The target was a ricin B lectin domain-containing protein from Actinomycetes, possibly a single domain of it: MKATRRVRAIGLCALAVSATMLAAGSTPAAASVAPLFRAKLMANHSGKCLDVPFASQADGQPVQQWHCYDAPDNQTWNFVAAYNSDLGAGFLADNYYTVRAQHSGKCLEVQGGSTADGASVVQQTCDTSYQTTQQQWKLVQRPDGYFSLVARHSGKCLTVPQGILGDGIYVVQQGCSNDLPYQEWKLV

The starting design was a 64-residue minibinder: QLERLQAILAEMYQTMSDESFETIAINIARTFRRDNDDPEDRAEFARFASELLREARARRRRRR

Predicted complex (target, then binder):
């Protein structure tokens, strides 16, 4: 691990300030936050992808399952480490993420912080306060490379209700179970 | 940026189950490859991630 490469920043910072300022001053919604990783989320039971209908830009837009297709930003999710001021350091003792739609930059959220089964899951303007735990999700390993996505505030799972197979079914939070493929998502 | 991501990946290797680490690390490596234009950084991260993935797979086999 060599730190000597950073010394170039001193000499180059005088001339590279404009390039750095352009990057800092230009944060497009689709790429404004550097994720740890980016993927589509494919539901185990249906083979369909987590999707924001019509690439909506609206807060409160319910998120759905929809057939997967190539390179659509409204089916692409950026996983950004969630802030946790209580821990102060390290990644990541809790391994929570904000899950942000690529097209809008908005966060997957259980609407209004509800703890109820059946509560709507929406896209919402991100609030990076560690207290906004309805926008924070943990990936819990399931068999065959699938994960449950567990909302921090409620401990409940991202779910396609009743395992319905069709396009356009809005996802909800629901109490987690180890045997429900409609609560299992693969990073694709 | 490279060094920070390497440190995060190493911490994940030490703290996550082997199966979870393998899946997440593959996705991190894929994302870095697509988002980074510097071929030397891409090659270095690919080597680093590959080594940790190899170690995780070997560690999982030993637990069996």
């Amino acid at each position: 691990m060599k730190a000597t490469r950073r010394v170039r920043a001193i000499g180059l910072c005088a001339l590279a300030v404009s390039a750095t300022m352009l990057a800092a001053g230009s944060t497009p919604a689709a790429a404004s936050v550097a994720p740890l990783f980016r993927a589509k989320l494919m539901a185990n039971h249906s083979g369909k992808c987590l999707d924001v209908p019509f690439a909506s830009q609206a807060d409160g837009q319910p998120v759905q399952q929809w057939h997967c297709y190539d390179a659509p930003d409204n089916q692409t999710w950026n996983f950004v480490a969630a802030y946790n001021s209580d821990l102060g350091a390290g990644f990541l003792a809790d391994n929570y993420y904000t899950v942000r739609a690529q097209h809008s930059g908005k966060c997957l959220e259980v609407q209004g912080g509800s703890t109820a089964d059946g509560a709507s899951v929406v896209q919402q303007t991100c609030d990076t306060s560690y207290q906004t735990t309805q926008q924070q999700w943990k990936l819990v390993q399931r068999p065959d490379g699938y994960f449950s996505l567990v909302a921090r505030h409620s401990g409940k799972c991202l779910t396609v209700p009743q395992g319905i197979l069709g396009d356009g079914i809005y996802v909800v939070q629901q109490g987690c179970s180890n045997d429900l493929p409609y609560q299992e998502w693969k990073l694709v | 940026q490279l060094e920070r991501l390497q440190a995060i990946l190493a911490e994940m290797y030490q703290t996550m189950s082997d199966e979870s680490f393998e899946t997440i690390a593959i996705n991190i490596a894929r994302t870095f490859r697509r988002d980074n234009d510097d071929p030397e950084d891409r090659a270095e991260f690919a080597r680093f991630a590959s080594e940790l993935l190899r170690e995780a797979r070997a560690r999982r086999r030993r637990r069996r």

The site combined a hydrophobic surface with polar edges. The binder's second helix laid I24, N27, I28 and T31 against target F37, part of a patch of strand residues that included F147 and L187. At one end of that helix S20 hydrogen-bonded to target Q141, and at the other R34 and D35 lay near target R38. From the first helix, I8 reached target L36, F91 and L92. All structures and outcomes described here were predicted by computation, and none was tested experimentally.

The first variant combined M16L and N27L, and it ranked better than the starting design. In the binder's loop, M16 had only grazed target N95, whereas leucine rested against target Q141. L27 kept the asparagine's contacts with target F37 and L187 and added A39. A nonpolar side chain plausibly suited that patch, but neither substitution could be credited alone. This variant became the parent sequence.

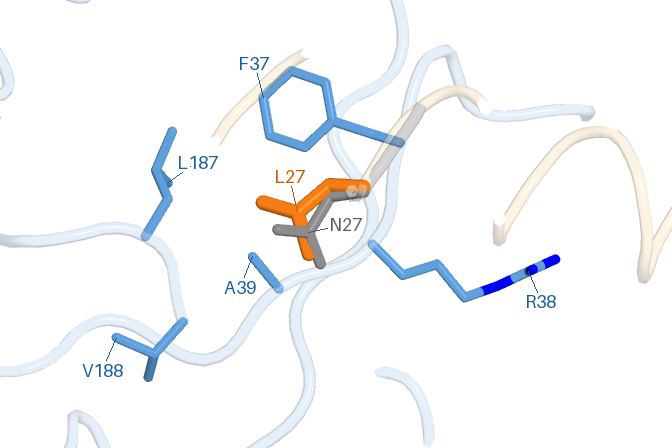
N27L beside target F37, A39 and L187, with the old side chain gray, the new one orange and target residues blue. Only one of the repeated predictions is pictured each time, with dashes for its possible hydrogen bonds; the text goes by what most predictions agree on, which may be fewer bonds.

Pairing I24Y with D35E gave a variant that ranked worse than the parent sequence. Tyrosine retained the contacts with target F37, F147 and L187 and also reached L139, while glutamate preserved the salt bridge to target R38. The binder shifted, however, and its T31 no longer packed against R38. Either larger side chain might have caused the movement.

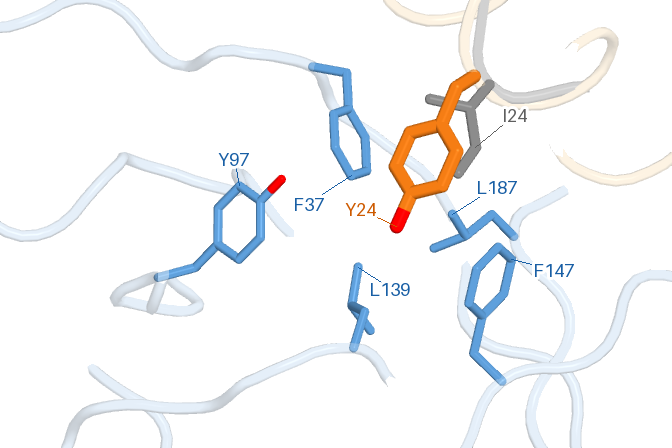
I24Y among target F37, L139, F147 and L187.

D35S, on its own, ranked worse. Aspartate had formed a salt bridge with target R38; the short, neutral serine found no lasting partner, and the binder moved. This suggested that the charge pair helped hold the second helix in place.

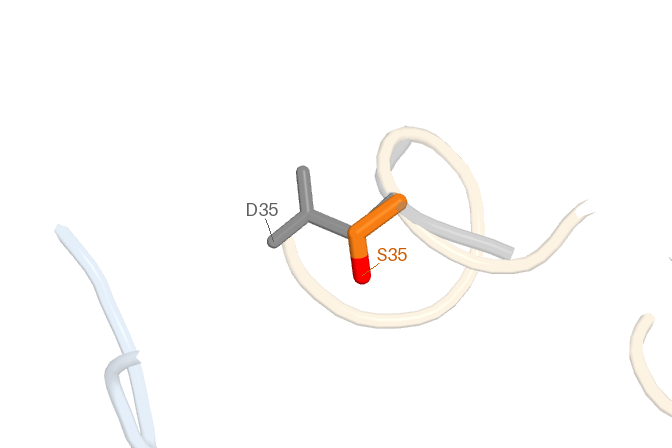
D35S, with no target residue near enough to be drawn.

With M12F and L27N together, the ranking stayed about level. Phenylalanine in the first helix leaned on target L36, where methionine had only brushed target F91. Restoring asparagine at 27 gave up target A39 and L187, and the pose changed. A gain may have offset a loss, or both effects may have been small. Neither substitution was kept.

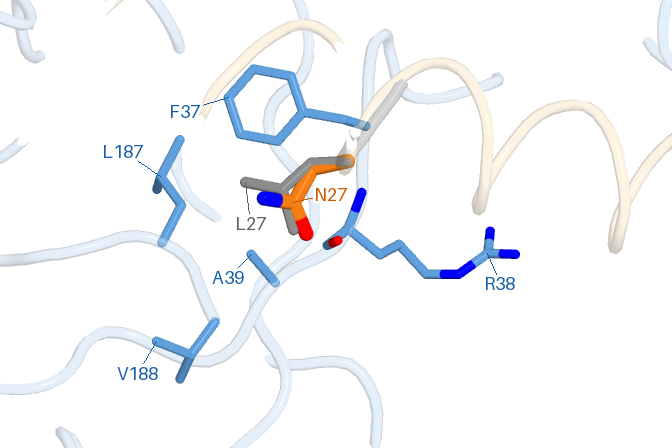
L27N near target F37, A39 and L187.

A variant carrying E19L and L27Q ranked worse. Binder E19 had rested against target D144 and G145, despite sharing the aspartate's charge, and leucine contacted target Q141 instead. Glutamine at 27 still met target F37 and L187 but lost A39. Placing a polar amide on that patch, or leaving the D144 loop, may have outweighed any relief from repulsion.

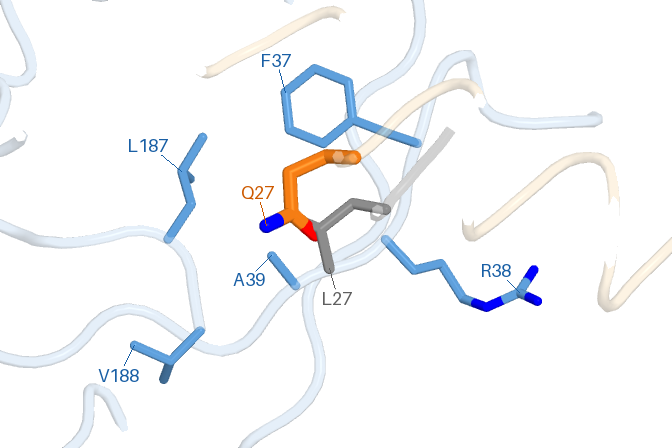
L27Q facing target F37, A39 and L187.

R34V left the ranking essentially unchanged and was not adopted. Arginine had held a positive charge close to target R38, while valine made only glancing contact with it. Removing the like charge was apparently not enough to help.

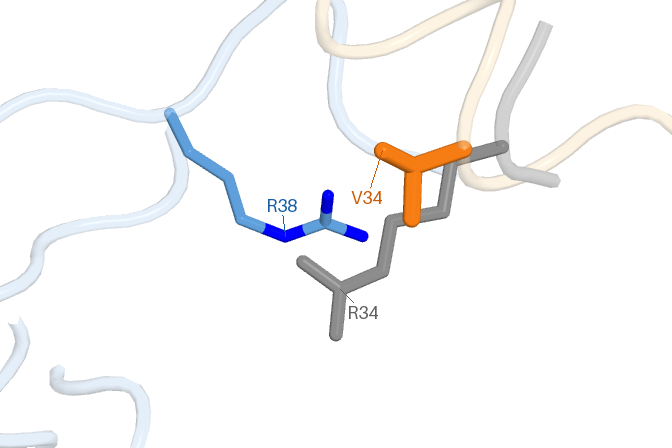
R34V next to target R38.

The I8V variant also ranked about the same. Valine, one carbon smaller, touched target L36, L87 and F91 just as isoleucine had, so this hydrophobic contact seemed to tolerate a little trimming. The parent sequence kept I8.

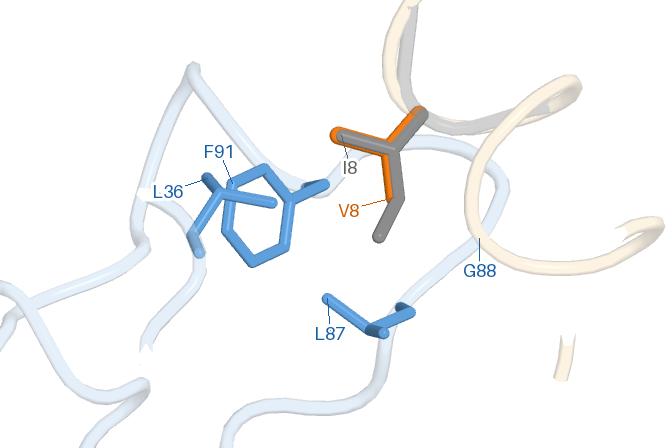
I8V alongside target L36, L87 and F91.

M12S ranked far worse. Methionine had scarcely reached target F91, yet with serine the binder could not be placed reliably on the target. So faint a contact did not explain the loss. One possibility was that a large nonpolar residue here supported the binder's own helical packing.

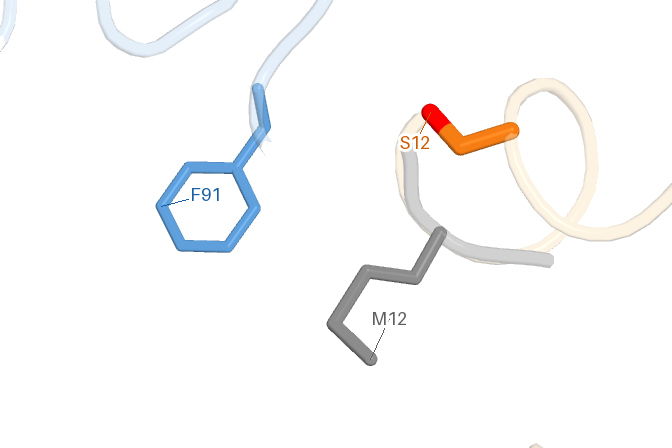
M12S near target F91, with the variant overlaid on the parent's pose.

The substitution E11Q ranked worse. Glutamate had accepted a hydrogen bond from the backbone of target G90; glutamine lay against target L92 instead, and the binder shifted. Although similar in size, a neutral amide is generally a weaker acceptor than a carboxylate, which may have mattered at this loop.

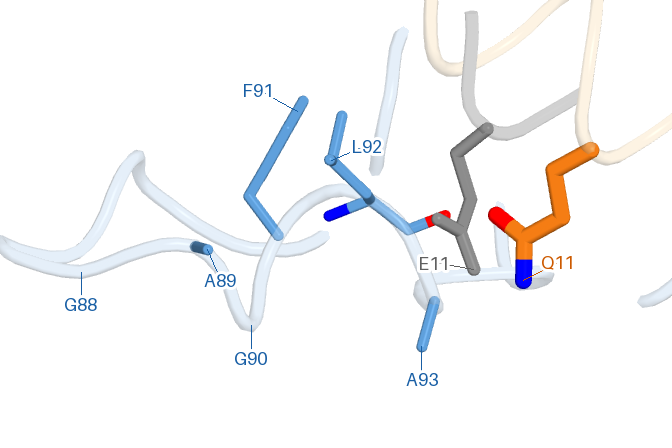
E11Q beside the target segment from G88 to A93.

Combining M12R with L27Q produced a variant that ranked far worse. No dependable binding arrangement emerged, so there were no new contacts to compare with the old. Both substitutions replaced nonpolar side chains with polar ones. The M12S result cast suspicion on position 12, though L27Q could have contributed.

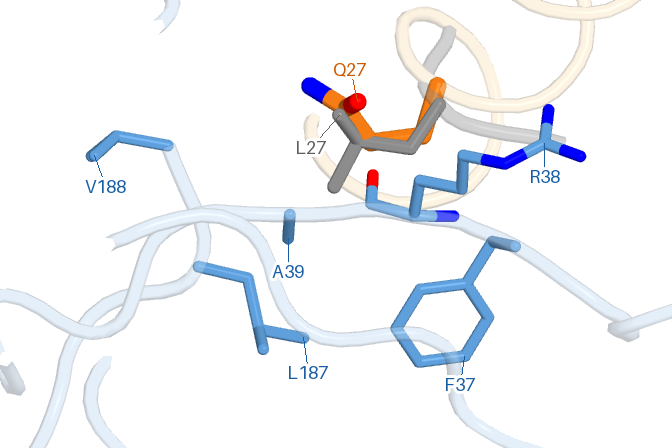
L27Q near target F37, A39 and L187, with the variant overlaid on the parent's pose.

S17Q and D35W together ranked worse. Glutamine in the binder's loop kept the backbone hydrogen bond to target Q141 and added packing against it. Tryptophan traded the salt bridge with target R38 for contact with target A34 and P35. As with D35S, losing that charge pair was a plausible cause, even though binder D37 gained a salt bridge to target R8.

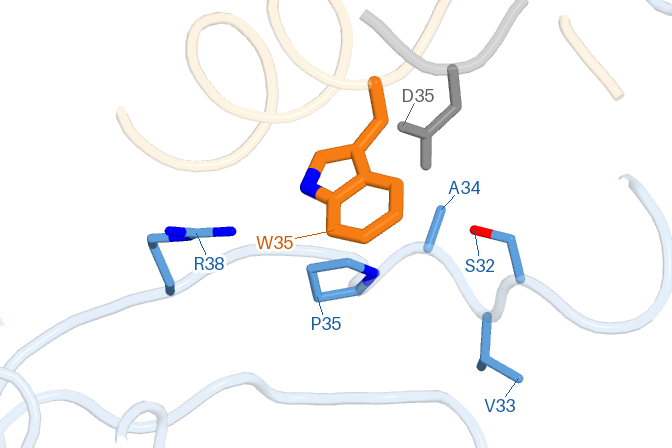
D35W with target A34, P35 and R38.

The ranking was also worse with E11T. The hydrogen bond to the target's G90 backbone disappeared, and threonine merely skimmed target F91. It was probably too short to replace glutamate, and its branched side chain is also less suited to a helix.

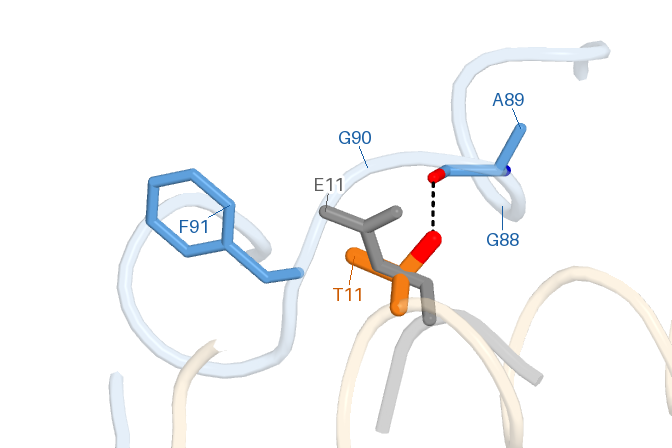
E11T by target loop residues G88 to F91.

Tried alone, I24Y ranked on a par with the parent sequence and was not retained. The ring kept target F37 and F147 and exchanged L187 for L139, while binder E11 gained contacts with target F91 and L92. Since tyrosine was tolerated, the earlier setback with I24Y and D35E probably came from D35E or from the combination.

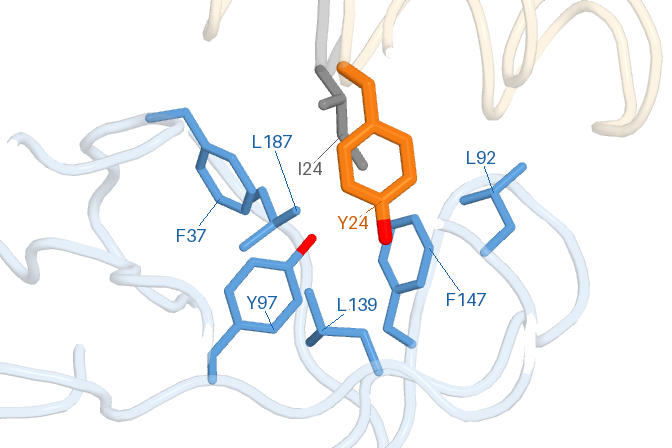
I24Y surrounded by target F37, L139, F147 and L187.

E11I ranked worse. Isoleucine settled against target A93, but its side chain could not hydrogen-bond to the G90 backbone. Glutamine, threonine and isoleucine had now all fallen short, pointing to a preference for glutamate's combination of reach and charge.

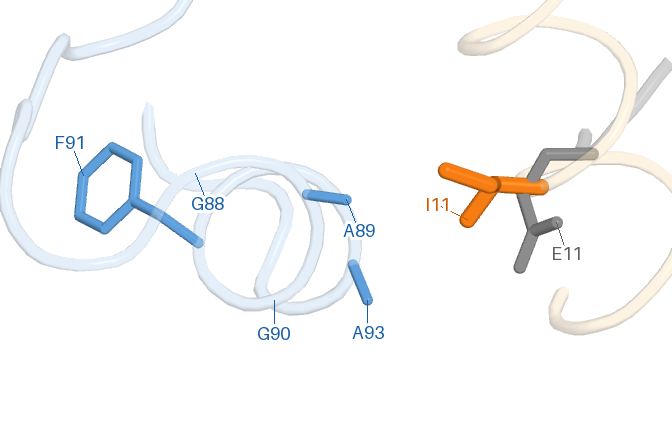
E11I near target G90, F91 and A93.

With R34E, the design ranked better. The like-charge pairing with target R38 became a salt bridge, alongside the one from binder D35. Elsewhere, binder E19 gained a hydrogen bond to the target's G145 backbone, while I24 and T31 lost packing against target L187 and R38, respectively. Because valine at 34 had made no real difference, the benefit probably came from creating an attraction. R34E joined the parent sequence.

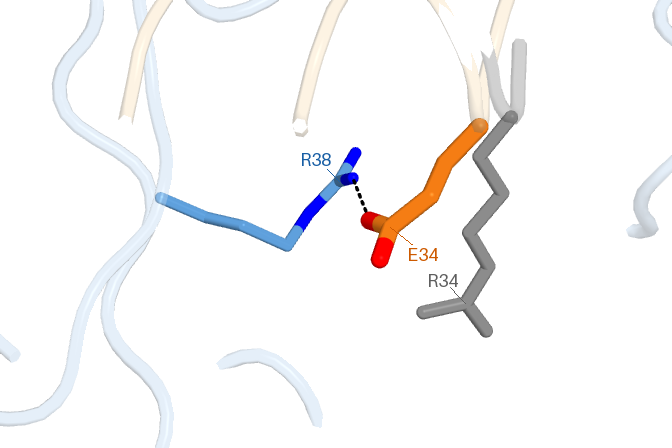
R34E opposite target R38.

Against this new parent sequence, M12Q ranked far worse. Methionine had made no stable target contact, and glutamine gained a hydrogen bond to target Y97. But the binder moved, its L16 leaving target L92 and its E19 leaving target D144. Only phenylalanine had appeared at 12 without a large penalty, consistent with a nonpolar residue there supporting the binder's shape.

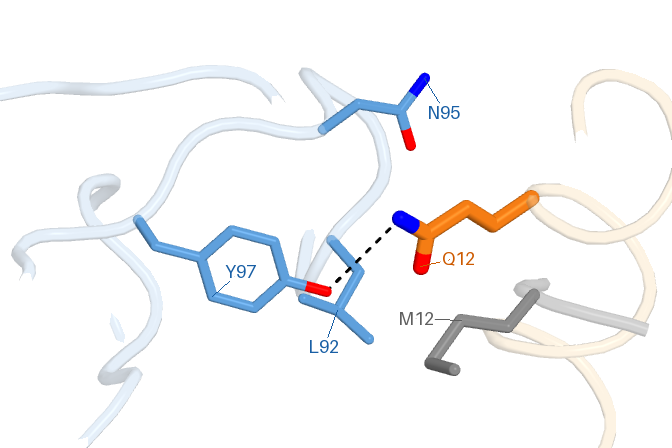
M12Q beside target L92, N95 and Y97.

The best design overall carried M16L, N27L and R34E, had a confidently predicted interface, and ranked far better than the start: QLERLQAILAEMYQTLSDESFETIAILIARTFREDNDDPEDRAEFARFASELLREARARRRRRR

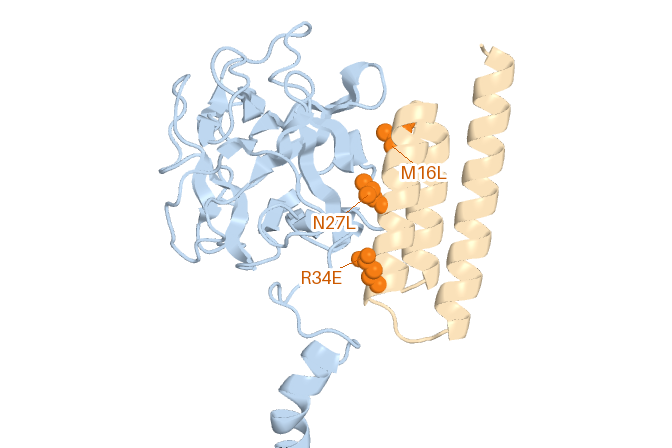
The final complex, with the target pale blue, the binder pale orange and the side chains from M16L, N27L and R34E as orange spheres.

Taken together, the predictions favored a binder that covered target L36, F37, A39, F147 and L187 with nonpolar side chains, supplied by I8, I24, L27 and I28. Valine was tolerated at 8 and tyrosine at 24. At one edge, they favored acidic residues at binder positions 34 and 35 facing target R38, whose backbone hydrogen-bonded to binder T31. At the other, the best design gathered L16, S17 and S20 around target Q141 and directed E19 toward the backbone of target D144 and G145.

The predictions also preferred glutamate at binder position 11, beside the target's A89 to F91 loop, although its hydrogen bond to G90 was absent from the final model. They argued against removing the charge at binder position 35 and, most strongly, against a polar or charged residue at 12, where methionine appeared to matter despite hardly meeting the target.